# Reading a nanobody interface with glutaredoxin

The target is a glutaredoxin from Gammaproteobacteria: MTEDSLVLYYREGCHLCEEMAALLFRGWPHLAERLSWRDVDSDAQWRERYGLKVPVLCLNDETICEYFADIERLSARFGAPANPL

The binder is a nanobody (VHH) that starts as: EVQLVESGGGVVQPGGSLRLSCAASGFIFRAGEMYWYRQAAGIERELIASIGIFGSTDYADSVKGRFTISRDNSENTMYLQMNSLRAEDTGLYYCVKSDLIALGLPDDDGKEHWGQGTLVTVSS

Modelled complex:
Amino acid sequence: MTEDSLVLYYREGCHLCEEMAALLFRGWPHLAERLSWRDVDSDAQWRERYGLKVPVLCLNDETICEYFADIERLSARFGAPANPL
Amino acid sequence: EVQLVESGGGVVQPGGSLRLSCAASGFIFRAGEMYWYRQAAGIERELIASIGIFGSTDYADSVKGRFTISRDNSENTMYLQMNSLRAEDTGLYYCVKSDLIALGLPDDDGKEHWGQGTLVTVSS
């Protein structure tokens, strides 16, 4: 069964990546089970496409957020946040 | 149910090395900050190392440069590599998972979860 593909492109040690993940899980904690975690430095194509943009959150290959969380776009896709942001 | 099972403790001479493991289950390991604590006899538990979800680390001054925390998210396992061991490192070492509320994940009562500990004895 094909589910929607939710991917976070990240880099080890990336503070903005830590911040985006924290905001995402605070607002939409149920997404933690769906998220595929991709280290951009482990794949040459990911590094080329996303390496200067990390963190990048994609749903079905469409970029929802890059660099900083976008609360309006996240809310449009996943509903109102479960917790204050 | 959350389970944290430590292993790798033992008796070692000063200057020696041990590697502790913590096998985790019952929660989303990938999304949780993890910790190592230790407790010597008659002393309060001491936080000695932490590791964030993307690998950022922090250490108590007493172990900095000698201990290395790491995690393997594909195996739901955290490690503590302990080098240049000293008598004062003797104690019970606990694996601890963070309160998921700090990451915005639901958790009942907001409390940390602790393993049962693995004993490290450093003696000549």

Numbering runs sequentially along each chain and follows no antibody scheme. The site on the target includes helix residues His15, Cys17, Glu18, Ala21, Phe25, Pro29 and Ala32, strand residues Leu8, Tyr10 and Trp37, and loop residues Arg11 to Cys14 and Asn83.

All structures and binding effects here are computed judgments from a structure prediction model, not measurements. Each step makes a mutation in one of the binder's three binding loops (CDRs) and compares the result with the best design so far.

## Step 1: G52E

Binder Gly52, in CDR2, becomes a negatively charged glutamate. The model cannot place the starting design reliably on the target, so the glycine has no assignable contacts.

The variant is expected to be a weaker binder and is dropped. Its placement is also uncertain, leaving no contacts to explain the loss.

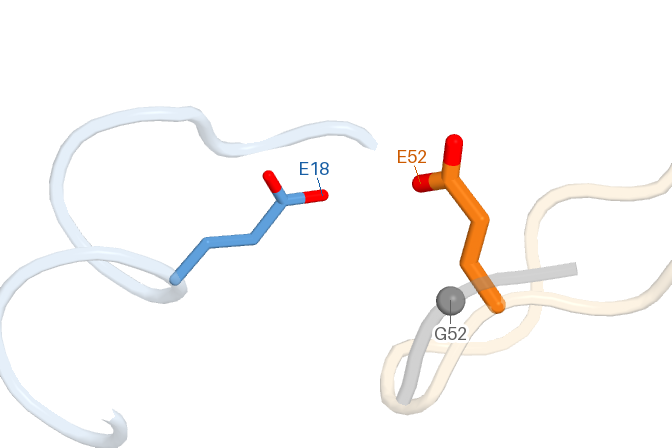
G52E with target Glu18; close-ups show the old side chain in gray, the new one in orange and target residues in blue. Here and below, any dashes link polar atoms that lie close in one sampled model; the text goes by what most predictions agree on, which may be fewer bonds.

## Step 2: G104Y

In the binder's CDR3, Gly104, likewise without a known partner, gives way to a bulky tyrosine.

Predicted binding is essentially unchanged, and the starting design stays. Neither version docks convincingly, so this says little about what a formed interface would tolerate here.

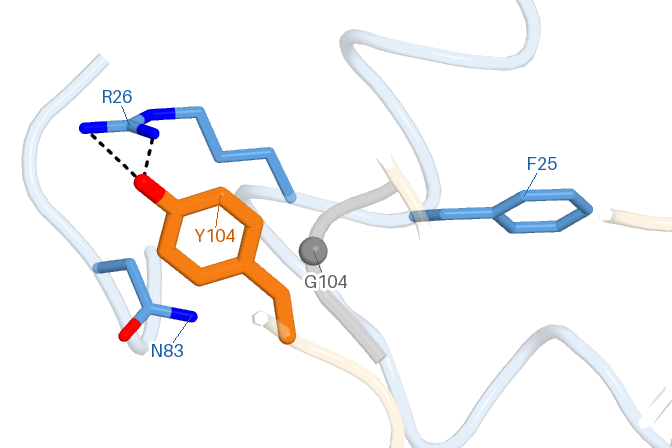
G104Y with target Phe25, Arg26 and Asn83.

## Step 3: S56Y

Tyrosine replaces the binder's Ser56, a small polar CDR2 residue with no defined contacts.

This design comes out ahead in the prediction, and S56Y is carried forward. The binder now has a defined position: Tyr56 lies against target Gly13, His15 and Glu18, with a backbone hydrogen bond to Glu18. The broad ring probably anchors the loop by covering surface that serine cannot reach.

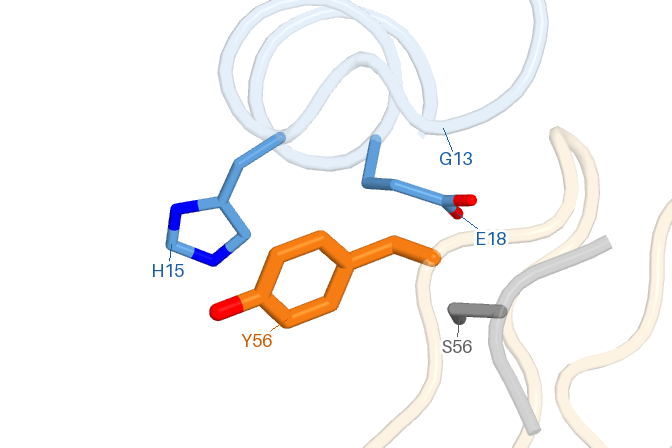
S56Y with target Gly13, His15 and Glu18.

## Step 4: I53V

Binder Ile53, in CDR2, rests against target Trp37 and makes a backbone hydrogen bond to target Glu18. Valine shortens it by one carbon.

The predicted effect is negative, so isoleucine stays. Val53 keeps the hydrogen bond but loses Trp37, and binder Tyr56 loses touch with target Gly13. The extra carbon seems necessary to reach the tryptophan and seat the loop.

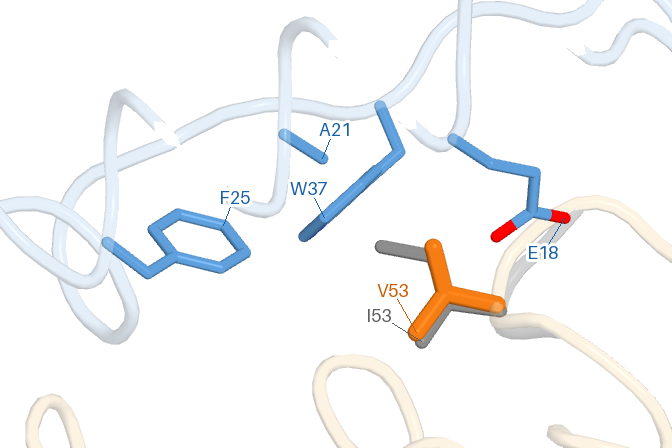
I53V with target Glu18, Ala21, Phe25 and Trp37.

## Step 5: S98I

Ser98, at the start of the binder's CDR3, has no consistent contact with the target. It becomes a branched, hydrophobic isoleucine.

Predicted binding is greatly improved, and the mutation is kept. Ile98 has no regular target partner either, but binder Ile101 now meets target Phe25 and Ala32, while binder Ala31 leaves Phe25. Binder Glu33 also comes near target Glu18, a normally unfavorable pairing of negative charges. The benefit is probably indirect, with isoleucine fitting into the binder in a way that positions CDR3.

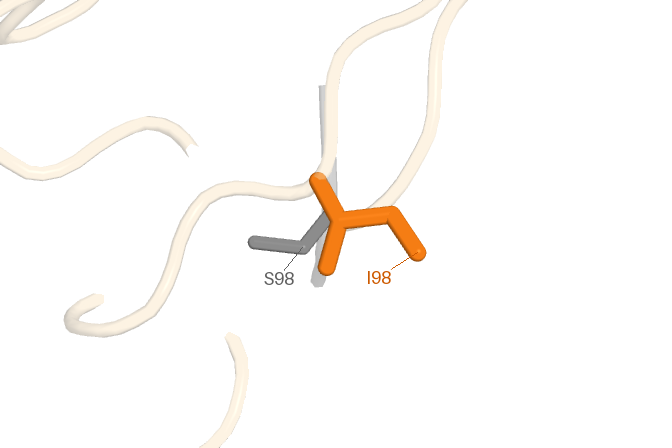
S98I, with no target residue near enough to draw.

## Step 6: G52T

Binder Gly52 now just grazes target Glu18. Threonine adds a branched side chain at this CDR2 position.

By the model, the variant is far less likely to bind, and it is discarded. The complex no longer has a reliable arrangement. Since glutamate also fared worse, the loop may need glycine's small size or backbone freedom.

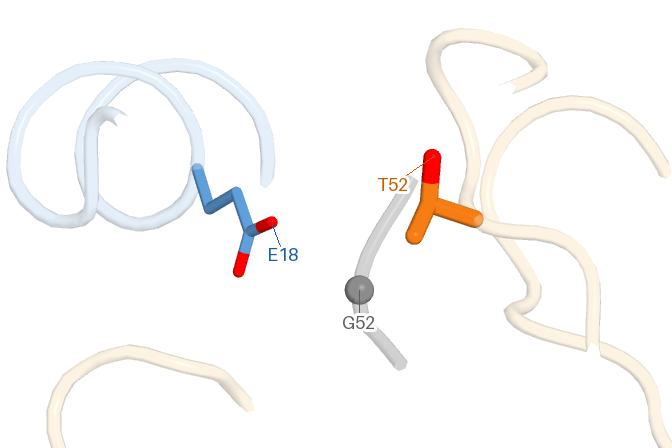
G52T with target Glu18.

## Step 7: I98F

The binder's Ile98, which makes no lasting target contact, is exchanged for the larger, aromatic phenylalanine.

It comes out far behind in the prediction, so Ile98 remains. Phe98 gains no partner, and two CDR3 interactions disappear: binder Ile101 against target Ala32, and the backbone hydrogen bond from binder Gly104 to target Asn83. Binder Glu33 also moves away from target Glu18. Hydrophobicity alone seems insufficient, and the ring may push the loop out of shape.

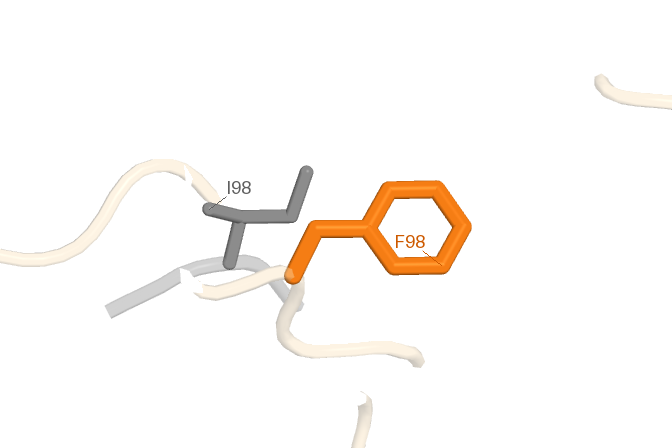
I98F, with no target residue within drawing range.

## Step 8: G104L

Leucine takes the place of binder Gly104, whose backbone now hydrogen-bonds to target Asn83.

The predicted effect is strongly negative, and glycine is retained. Leu104 touches target Phe25, Arg26 and Pro29, but the hydrogen bond is gone and binder Leu105 no longer meets Pro29. The added side chain appears to displace interactions worth more than those it creates.

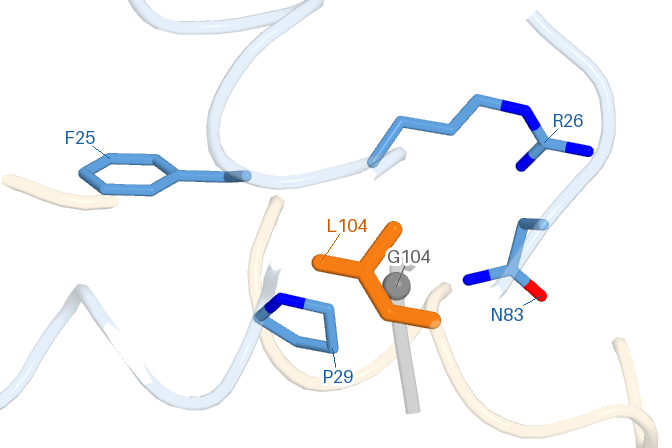
G104L with target Phe25, Arg26, Pro29 and Asn83.

## Step 9: G32S

In CDR1, binder Gly32 has no regular partner on the target. It becomes serine.

The prediction shows no clear difference, and the mutation is not adopted. Ser32 also stays out of steady contact, suggesting room for a small side chain but nothing for it to gain.

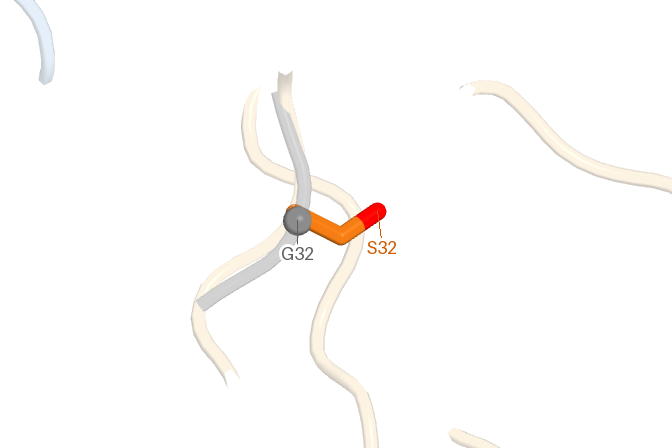
G32S, with no target residue close enough to show.

## Step 10: L105Y

Binder Leu105, in CDR3, sits against the nonpolar ring of target Pro29. Its replacement, tyrosine, is longer and flatter.

A much weaker binder is expected, so leucine stays. Tyr105 only brushes target Ala32. The binder loses its Ile101 contact with Ala32 and its Gly104 hydrogen bond to target Asn83, while its Glu33 draws away from target Glu18. A poor fit at Pro29 probably disturbs the surrounding loop.

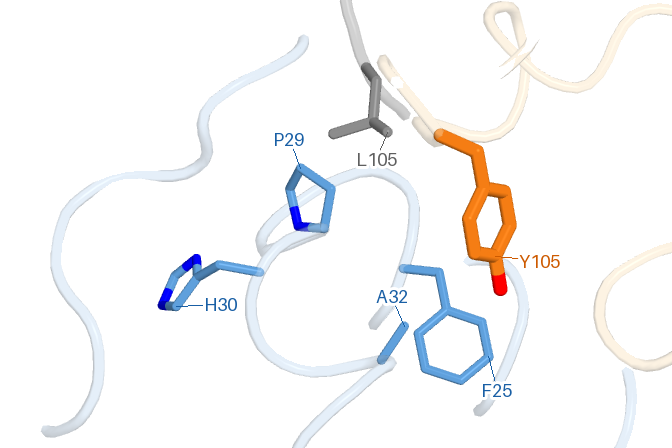
L105Y with target Phe25, Pro29, His30 and Ala32.

## Step 11: L105V

The same binder leucine, in contact with target Pro29, is shortened to valine.

Predicted binding is sharply reduced, and the variant is set aside. Val105 holds no steady target contact, and a new one between binder Ile28 and target Glu33 does not compensate. With both a larger and a smaller residue losing Pro29, leucine's length and shape seem to matter.

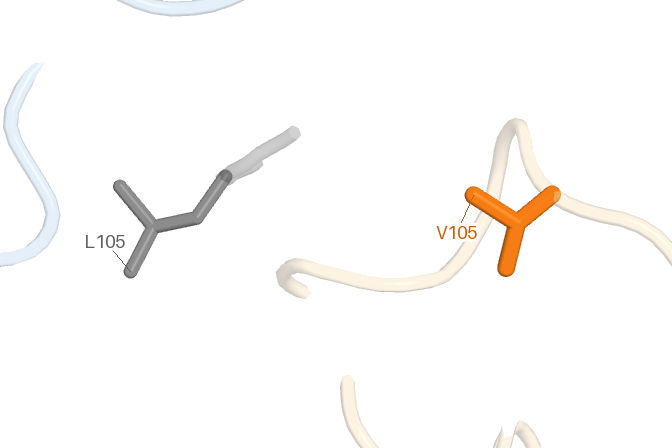
L105V, with the old binder overlaid on the new pose and no target residue near enough to draw.

## Step 12: K111A

Binder Lys111, late in CDR3, does not consistently touch the target. Alanine removes its positive charge and most of its length.

The result is expected to be a stronger binder and becomes the best design so far. Ala111 has no steady target partner either, so contacts do not explain the gain. An effect on loop conformation or overall charge is possible.

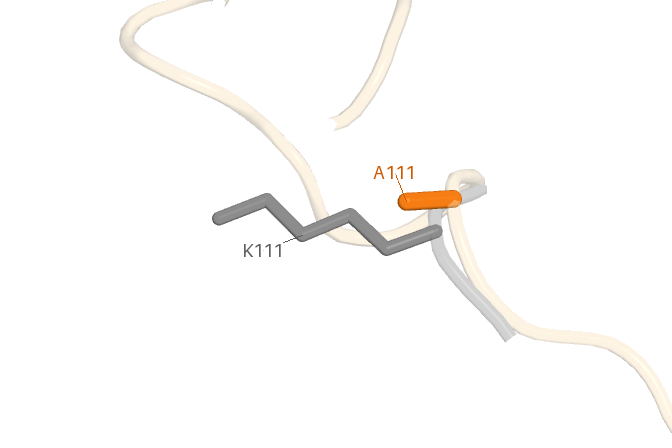
K111A, with no target residue within drawing range.

## Step 13: I53Y

Tyrosine is substituted for binder Ile53, which contacts target Trp37 and bonds through its backbone to target Glu18.

The prediction puts this variant far behind, and Ile53 is kept. Tyr53 preserves the hydrogen bond and lies against target Glu18, Ala21, Ala22 and Phe25, but loses Trp37. Binder Ile28 picks up target Ala32 and Glu33, while binder Leu100, Ile101 and Leu105 lose target Phe25, Ala32 and Pro29, respectively. As with valine, losing Trp37 may be costly, and here the ring also seems to dislodge CDR3.

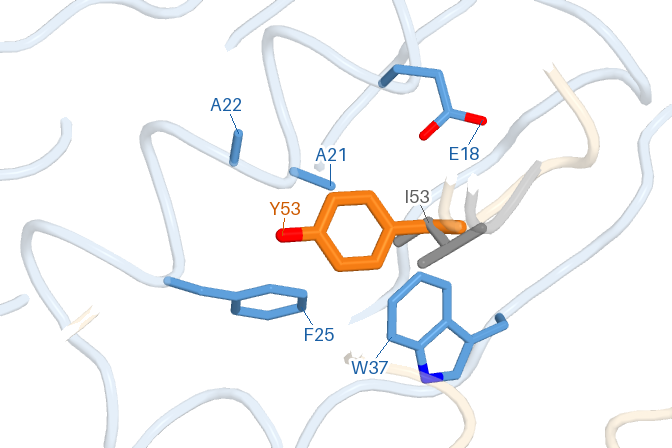
I53Y with target Glu18, Ala21, Ala22, Phe25 and Trp37.

## Step 14: G104T

Binder Gly104, with its backbone hydrogen bond to target Asn83, changes to the small, polar threonine.

The model rates this design less likely to bind, so glycine remains. Thr104 contacts target Phe25 and Arg26, but the Asn83 bond is lost and binder Leu105 leaves target Pro29. Leucine caused the same losses, suggesting that the docked loop has little room for a side chain here. The neutral tyrosine result came before the binder had a defined position.

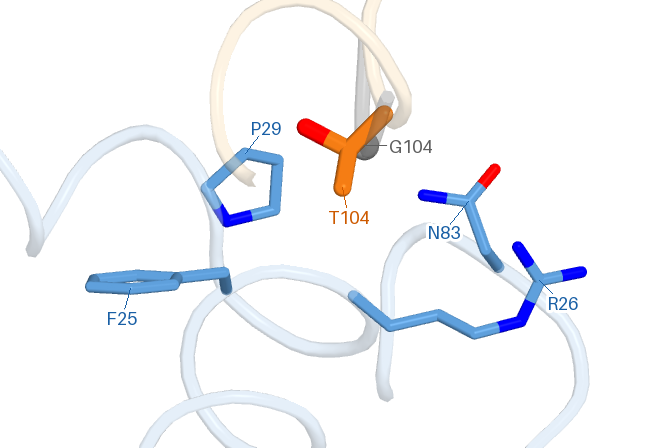
G104T with target Phe25, Arg26, Pro29 and Asn83.

## Step 15: D58E

Asp58, in the binder's CDR2, lacks a stable target contact. Glutamate keeps its charge and adds one carbon.

Predicted binding stays about level, and Asp58 is retained. Glu58 finds no partner either, which may be why the extra reach matters so little.

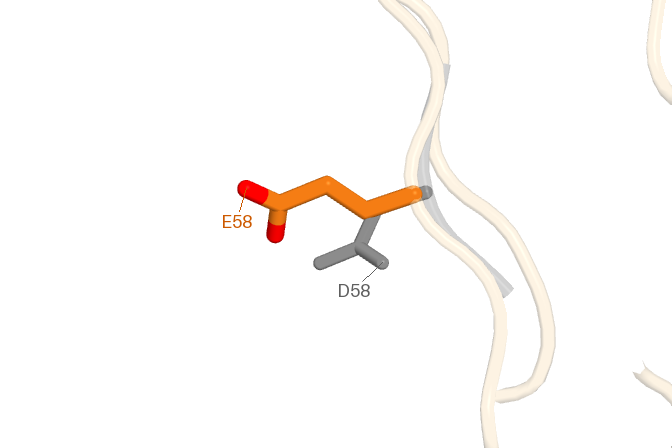
D58E, with no target residue close enough to show.

## Step 16: R30V

Binder Arg30, in CDR1, hydrogen-bonds to target Tyr10 and leans on target Trp37. It becomes a short, nonpolar valine.

The predicted effect is negative, and arginine stays. Val30 still touches Trp37, but its side chain cannot hydrogen-bond to Tyr10, which likely accounts for the decline.

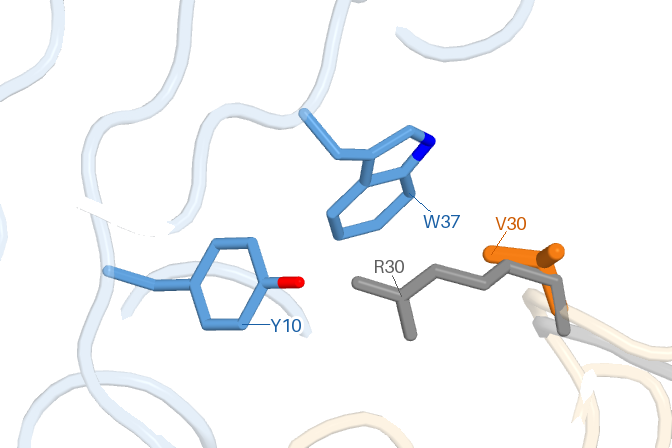
R30V with target Tyr10 and Trp37.

## The resulting design

The best design overall carries S56Y+S98I+K111A. It has a confidently modelled interface and comes out far ahead of the start in the prediction.

Its sequence is: EVQLVESGGGVVQPGGSLRLSCAASGFIFRAGEMYWYRQAAGIERELIASIGIFGYTDYADSVKGRFTISRDNSENTMYLQMNSLRAEDTGLYYCVKIDLIALGLPDDDGAEHWGQGTLVTVSS

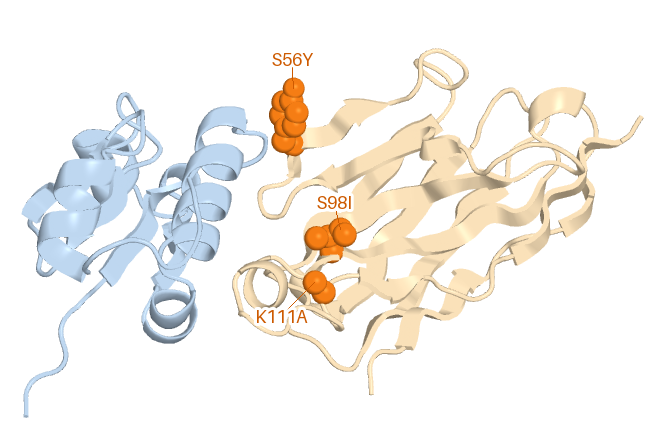
The whole final complex, with the target in pale blue, the binder in pale orange and side chains that differ from the start as orange spheres.

## What this target wants from a binder

The predictions favor a CDR2 whose backbone, from Ile53 through Tyr56, hydrogen-bonds to target Glu18. Around that anchor they favor tyrosine at binder position 56, isoleucine at 53 to reach target Trp37, and arginine at 30 to engage both Trp37 and target Tyr10. Binder Phe54 covers target Leu8, Tyr10, Cys17, Glu18, Ala21 and Trp37, although no mutation tests its importance.

In CDR3, the model prefers an arrangement in which the aliphatic Leu100, Ile101 and Leu105 meet target Phe25, Ala32 and Pro29, while Gly104 bonds to target Asn83. Binder Ile98 and Ala111 improve predicted binding without steady target contacts, so positions behind the interface deserve attention too.

The predictions argue against adding side chains at binder Gly52 or Gly104, shortening residues 30, 53 or 105, and placing aromatic rings at 53, 98 or 105. In this series, new contacts do not make up for displacing CDR3 from the target.